# Substitutions in an antibody Fv directed at a Dyella ribosomal protein L7/L12 C-terminal domain-containing protein

Target sequence: MDPTLQSWIMAGIAFVSGFMLARSIYRLAKPTSRPAPPRIDDEAVDAAIRANKIIEAIKRYRDRTGCGLKQAKEAVEQRARELGMRR

Starting Fv: VH: QVHLVQSGSELKKPGASVKVSCKASGYAFTHLSIKWVRQAPGQGLEWMGWIAGDDGDTAYAQGFTGRFVFSLDTSVDTAFLEISSLKTEDTGIYYCATTVYVRPSGLGRSISLREVWGRGTLVTVSS VL: QSVLTQPPSASGTPGQSVNISCSGSSSNSIRLEVYWYQQLPGTAPKLLIYRNNKRASGVPDRFSGSKSDTSASLAISGLRSEDEADYYCATKDSSTGNYLFGGGTKLTVL

Modelled complex:
């Protein structure tokens, strides 16, 4: 086998290997999970939760954020757990 | 786009009363909670409490449960702080603030927040 | 009563980083949600950080917050002359909704 051809083949292998490794490192560094919805910080929503007025808390959450009912319900239920309220 | 416009400076004698206003614009007033914060001259910030724009529900911090009253007039989108039996120790700047929730236009973008503050109302209590 | 302790002053040079600390007088006071405020001279406070490490809308990412069991820290990287201000930490007790402010730190940019 020609030594010059062997050198080019090895250079090609090294390049492809380096490219594949770099691509793999990039994919591993990339976040794969969706970010959790941000929680709001609102005294009136929290006060309604502490008073066990969950429907009122959901309404206040929607009024302040403009989000849909499902998102608001999930957010208020999560906040209630953070505040030590059971659901 | 939300703005809070506070009333002008007040000069009072001990024993008098004062009523500071905080007018909101640029958002549905009933969707806001108005927070009150005091700052004495050369001093730090003191949390006073809040009032909900929808039903007037209030909470007062420790130390502000007596002479300090929060109220609303929803017909003019205005919150008020009234201080009775003024003392020289009540001298300071009184701020109102509210939290605004920001929804970015892009799909899948998270809600974030910022606070909007009034410029403050100086209340001076001196003999 | 519990006190949030901040250094009364801090300084840095343009382009450098600075940390401003906030510590409680008991183990329970720093468990709370931590907030950071900037107050430029003659102006109202501006919220920078809420709930320990979340940046408020419009706050540059060179401002960041962190919290441990007993203390919290505001980090400002890439210092600029317009960062010269008073900085306050605050805690919110999520079980009662009560707030407590620290005494403030005057940041000088040299």
């Amino acid at each position: 086998m020609d030594p010059t051809l062997q050198s080019w083949i090895m250079a090609g292998i090294a390049f492809v290997s380096g490219f594949m490794l770099a691509r793999s490192i990039y994919r591993l560094a990339k976040p794969t999970s969706r970010p959790a919805p941000p929680r709001i910080d609102d005294e009136a929503v929290d006060a309604a939760i502490r008073a066990n007025k969950i429907i009122e808390a959901i309404k206040r959450y929607r009024d302040r954020t403009g989000c849909g009912l499902k998102q608001a319900k999930e957010a208020v239920e999560q906040r209630a757990r953070e505040l030590g309220m059971r659901r | 786009q939300v703005h809070l416009v506070q009333s002008g400076s007040e000069l009072k004698k001990p024993g008098a009363s004062v009523k500071v206003s905080c007018k909101a614009s640029g958002y549905a007033f009933t969707h806001l909670s108005i927070k009150w914060v005091r700052q004495a001259p050369g001093q730090g910030l003191e949390w006073m409490g809040w009032i909900a724009g929808d039903d007037g529900d209030t909470a007062y911090a420790q130390g502000f449960t007596g002479r300090f009253v929060f109220s609303l007039d929803t017909s003019v989108d205005t919150a008020f702080l009234e201080i009775s039996s003024l003392k020289t120790e009540d001298t300071g700047i009184y701020y109102c603030a509210t939290t605004v929730y920001v929804r970015p236009s892009g799909l899948g973008r998270s809600i974030s927040l910022r606070e909007v503050w009034g410029r403050g109302t100086l209340v001076t209590v001196s003999s | 009563q519990s006190v949030l302790t901040q250094p009364p002053s801090a300084s840095g040079t343009p382009g450098q980083s600075v940390n401003i600390s906030c510590s409680g007088s008991s183990s329970n006071s720093i468990r709370l949600e931590v907030y950071w405020y900037q107050q430029l001279p003659g102006t109202a406070p501006k919220l920078l950080i809420y709930r320990n490490n979340k940046r408020a809308s419009g706050v540059p990412d060179r401002f960041s917050g962190s919290k441990s069991d007993t203390s919290a820290s505001l980090a400002i990287s890439g210092l600029r002359s317009e960062d010269e201000a008073d900085y306050y930490c605050a805690t919110k007790d999520s079980s009662t909704g009560n707030y407590l402010f620290g005494g403030g730190t005057k940041l000088t940019v040299l």

The site comprised a proline-rich loop ending in acidic residues (P35–D42), helical stretches spanning E43–R50 and E56–T65, and the more distant R79. Initially, VH covered D63, R64 and the loop, while VL gathered around D41, E43 and R50. Binder residues carry a VH or VL prefix and target residues none, with numbering sequential along each chain.

All structures and binding outcomes came from computation, not measurement. Each variant was built on and compared with the reference, the best design up to that point.

1. VL E33D was predicted to boost binding. The shorter CDR-L1 acid exchanged a salt bridge with R79 for one with R39, while remaining near the like-charged D41. The new pairing may have suited the local geometry better. This variant became the reference.

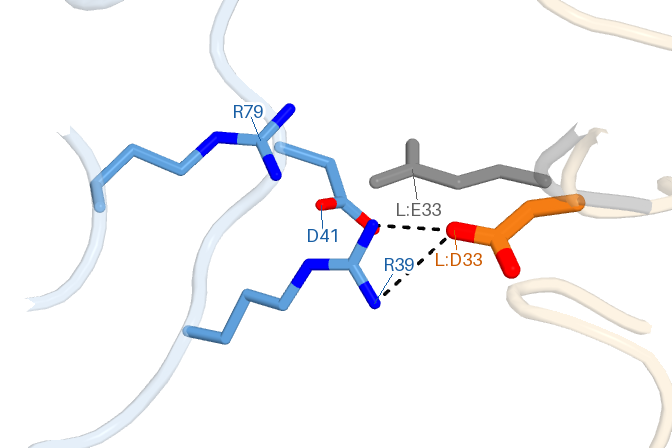
VL E33D with R39, D41 and R79, showing the old side chain in gray, the new in orange and target residues in blue. In every panel, a dashed line is a polar contact in that particular model; the text follows the consensus of the predictions, so the two can differ.

2. VH R109S was computed to be unfavorable. The CDR-H3 arginine had lain near R34, a potentially repulsive pairing, and serine made no persistent target contact. The contacts did not explain the decline, and the reference was retained.

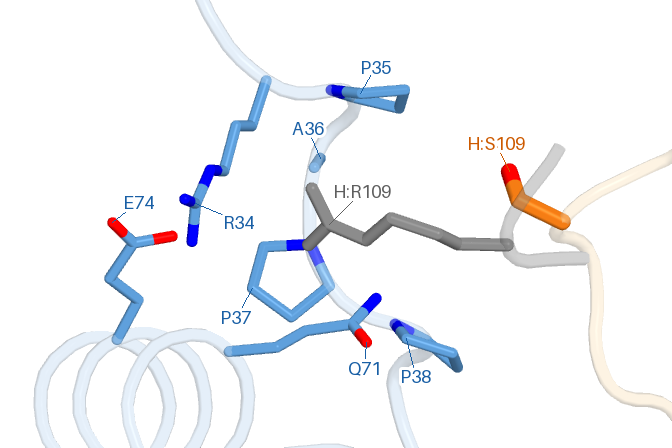
VH R109S with R34, P35–P38, Q71 and E74.

3. For VH H31K/A52L/I111Y, the predicted effect was strongly positive. VH K31 kept the contact with D63, but hydrogen-bonded through its backbone to R64, whereas histidine had bonded to the D63 backbone. VH L52 rested against R60, which alanine had only grazed. VH Y111 lay along P35, P37 and P38, whereas isoleucine had met P38 and T65. The pose shifted, and VH D54 switched its salt bridge from R60 to K59. Aromatic rings pair well with prolines, and fuller nonpolar contact plausibly helped, but no single substitution could be credited. All three were carried forward.

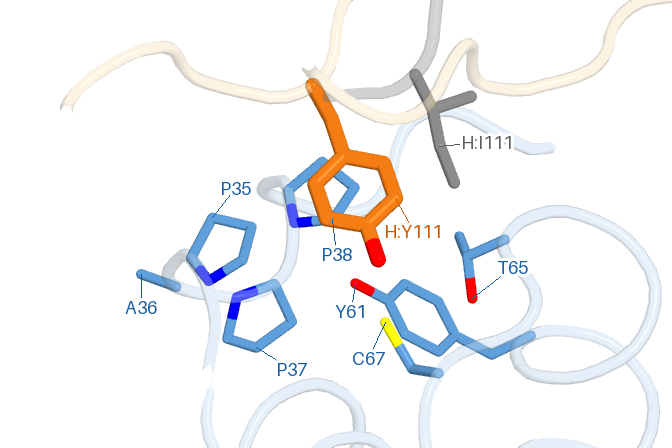
VH I111Y with P35–P38, Y61, T65 and C67.

4. VH T99H was predicted to diminish binding. Histidine added a hydrogen bond to D42 where threonine had only brushed D42 and R64. However, VH P104 and VH Y111 lost contact with P35, and VH R103 lost its bond to the G66 backbone. The bulkier residue may have displaced CDR-H3, and it was not kept.

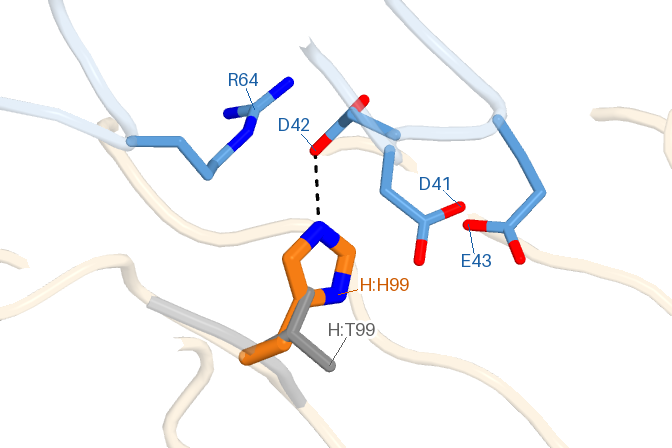
VH T99H with D41, D42, E43 and R64.

5. The predicted effect of VH P104Y was negative. Proline had rested against P35, whereas tyrosine found no stable partner. VH R109 picked up contact with P35, but VL K92 lost its salt bridge to E43. Proline probably supplied both a close fit and loop rigidity, and it stayed in the reference.

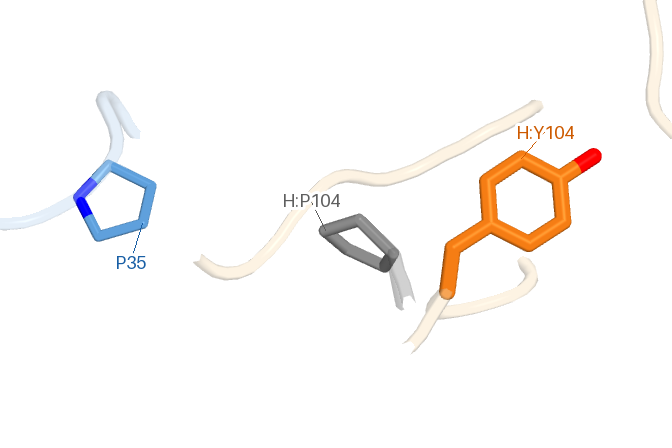
VH P104Y with P35.

6. VH L52G was predicted to be strongly deleterious and was discarded. Glycine abolished this CDR-H2 position's contact with R60, and the backbone bond from VH K31 to R64 also disappeared. A restored salt bridge between VH D55 and R60 did not compensate. This suggested that leucine's nonpolar bulk mattered, although glycine may also have loosened the loop.

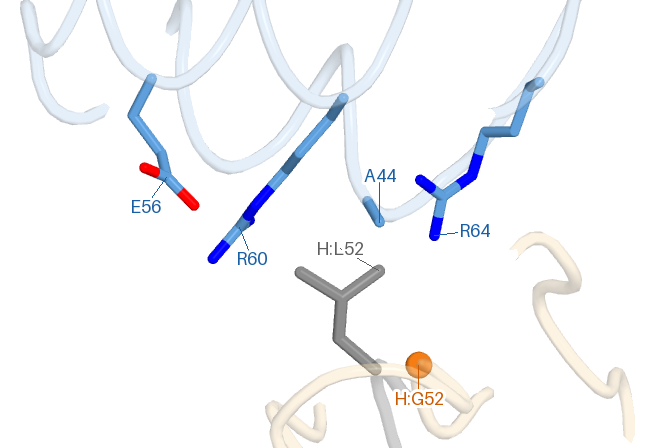
VH L52G with A44, E56, R60 and R64.

7. VH Y101S/L107Q/R109P was predicted to be neutral. VH Y101 had contacted P38, R64 and T65 and hydrogen-bonded to the backbones of R39, D41 and R64, while serine contacted only I40. VH Q107 lost leucine's contact with P31, and position VH 109 remained peripheral. The pose shifted, bringing VH L52 against E43 and VH D54 against R60, which may have offset the losses. The reference was unchanged.

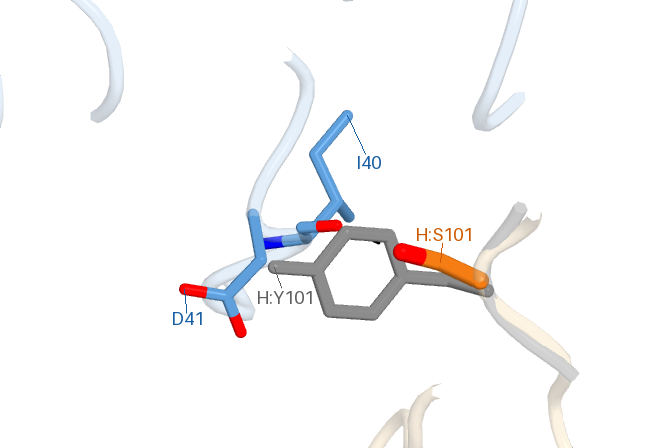
VH Y101S with I40 and D41, the old binder superimposed on the new pose.

8. VH Y27I was computed to be highly unfavorable. Isoleucine, which lacks a polar side-chain group, lost tyrosine's hydrogen bond to the D63 backbone and made no lasting target contact. Contacts from VH W47 and VL Y99 to E43 also vanished, suggesting that this CDR-H1 tyrosine helped position the wider interface. Tyrosine was retained.

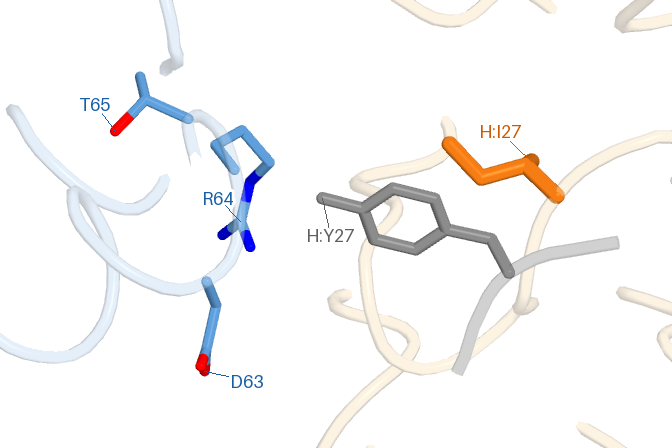
VH Y27I with D63, R64 and T65.

9. VH D55T/VL S95T/VL T96R was predicted to diminish binding. VH T55 removed a charge near E56 but made no contact itself. Both original CDR-L3 residues had bonded to R50 through their backbones. VL T95 now touched A47 and hydrogen-bonded to R50, while VL R96 pressed a positive charge against R50. That repulsion was a possible cause, though it was not isolated. None of the three was adopted.

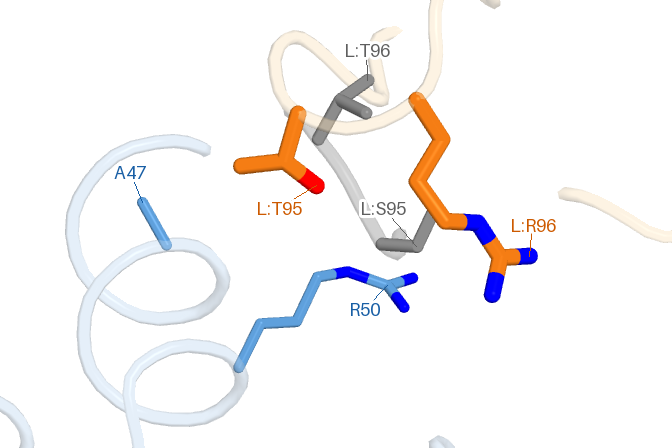
VL S95T/T96R with A47 and R50, the old binder superimposed on the new pose.

10. VL R31G was predicted to be deleterious and was not kept. Neither residue engaged the target consistently, so the contacts offered no explanation. Glycine may have made CDR-L1 more flexible.

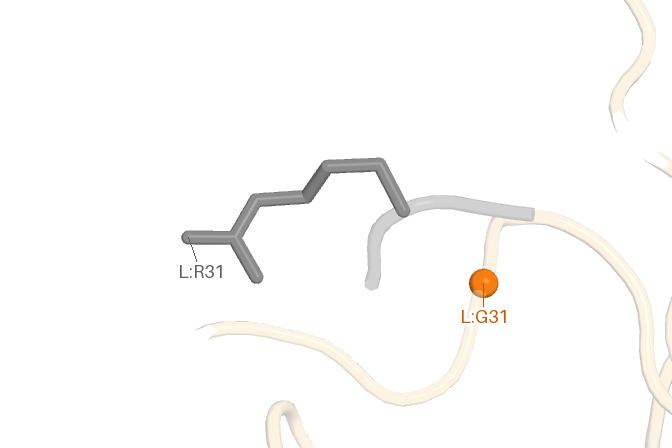
VL R31G, with no target residue near enough to be drawn.

11. VL K92Y was predicted to be beneficial. The CDR-L3 lysine had formed salt bridges with D41 and E43, whereas tyrosine lay against both and hydrogen-bonded to D46. Elsewhere, VH D55 regained R60 and VH Y111 reached T65. A broad ring with a polar tip apparently suited this acidic patch better than a flexible cation. This variant became the reference.

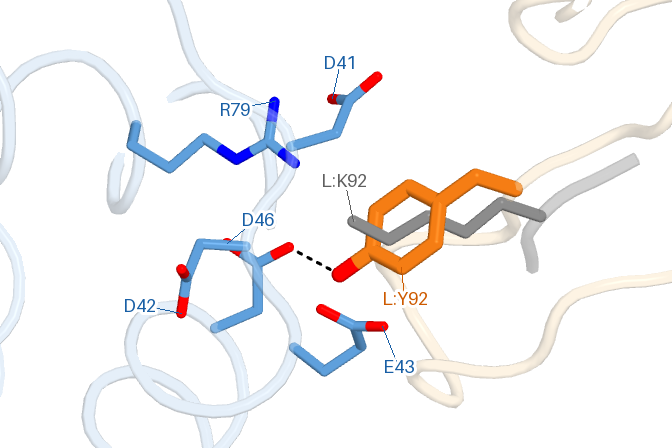
VL K92Y with D41, D42, E43, D46 and R79.

12. For VH K31H/VL Y92L/VL S95N, the predicted effect was strongly negative. VH H31 reproduced lysine's contacts with D63 and R64. VL L92, however, gave up tyrosine's contacts with D41 and E43 and its bond to D46, while VL N95 and the neighboring VL S94 no longer bonded to R50. The losses pointed toward CDR-L3 without distinguishing its two substitutions. The reference stood.

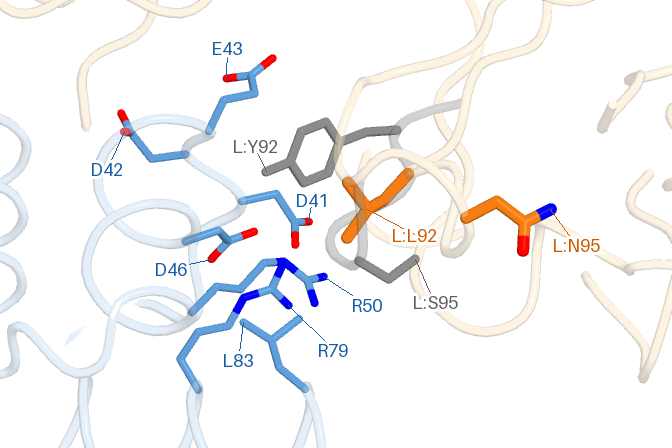
VL Y92L/S95N with D41–E43, D46, R50, R79 and L83.

13. VH L52A/VH Y111L/VL Y92K was predicted to diminish binding sharply. VH A52 only skimmed A44 and R60, both of which leucine had covered. VH L111 kept P38 and T65 but lost P35. VL K92 formed salt bridges with D41 and D46 but sat near the like-charged R79. The result was consistent with a preference for large, closely fitting side chains, though their shares were unresolved. The variant was set aside.

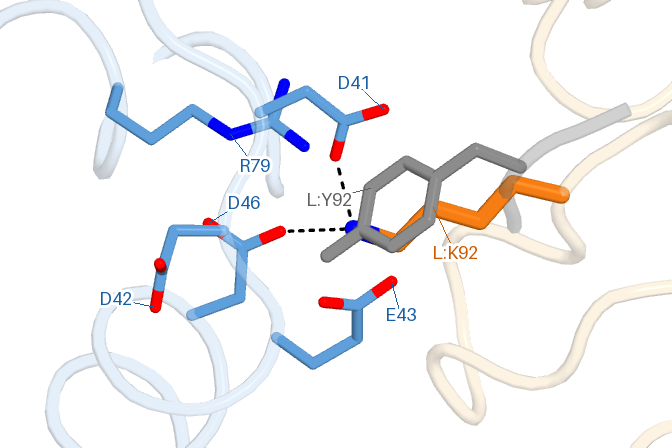
VL Y92K with D41, D42, E43, D46 and R79.

14. VH S33G was computed to be highly unfavorable. Serine and glycine each made only marginal contact with R64, but VH W50 lost E43 and A47, and VH D55 lost its salt bridge with R60. Serine may therefore have supported the adjacent CDR-H2, and it was retained.

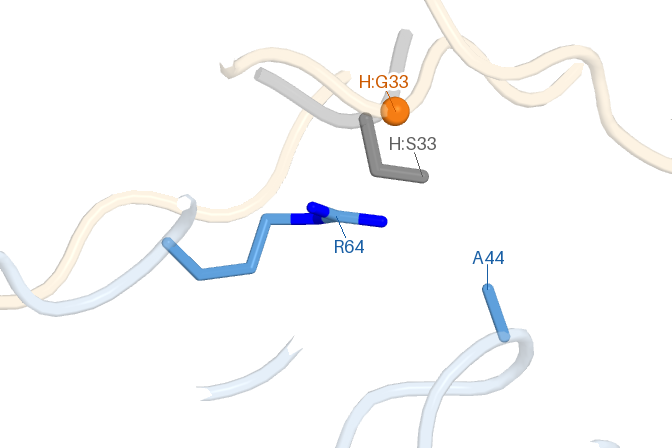
VH S33G with A44 and R64.

15. VH D57T was predicted to leave binding about unchanged. Threonine gave up aspartate's salt bridge to R60, and the bridge from VH D55 also lapsed, while VH D54 no longer lay close to the like-charged D63. These salt bridges apparently contributed little on balance. The reference was kept.

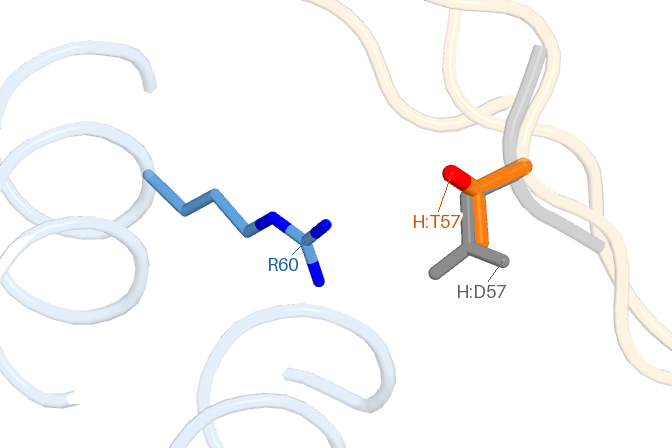
VH D57T with R60.

The best design was variant 11, carrying VH H31K/A52L/I111Y and VL E33D/K92Y. Its interface was modelled with confidence, and it was predicted to bind far better than the starting Fv.

Final Fv: VH: QVHLVQSGSELKKPGASVKVSCKASGYAFTKLSIKWVRQAPGQGLEWMGWILGDDGDTAYAQGFTGRFVFSLDTSVDTAFLEISSLKTEDTGIYYCATTVYVRPSGLGRSYSLREVWGRGTLVTVSS VL: QSVLTQPPSASGTPGQSVNISCSGSSSNSIRLDVYWYQQLPGTAPKLLIYRNNKRASGVPDRFSGSKSDTSASLAISGLRSEDEADYYCATYDSSTGNYLFGGGTKLTVL

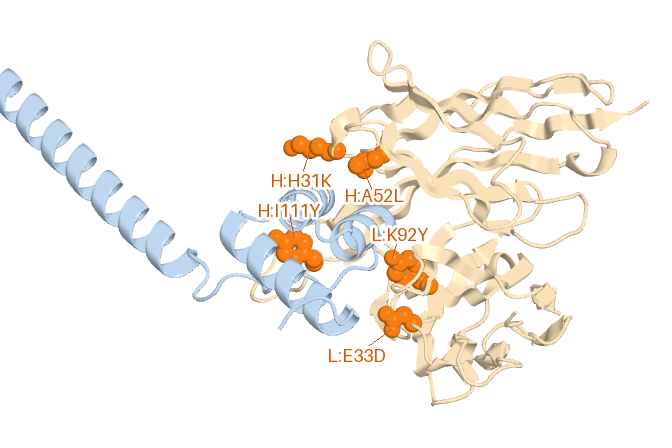
The final complex, with the target in pale blue, the binder in pale orange and side chains differing from the start as orange spheres.

Overall, the predictions favored close side-chain fit over additional salt bridges. They supported tyrosine at VH 27 to bond with the D63 backbone, leucine at VH 52 against A44 and R60, and tyrosine at VL 92 across D41, E43 and D46. The proline-rich loop was best served by proline at VH 104 and, on evidence from combined substitutions only, tyrosine at VH 111. Aspartate was preferred to glutamate at VL 33, and the best design kept serines at VL 94 and VL 95 bonded to R50.

The predictions disfavored glycine at VH 33, VH 52 and VL 31, bulky rings at VH 99 and VH 104, serine at VH 109, and possibly a positive charge facing R50. VH 57 tolerated losing its charge, and VH Y101, despite its many contacts, was replaceable in one combination with a shifted pose.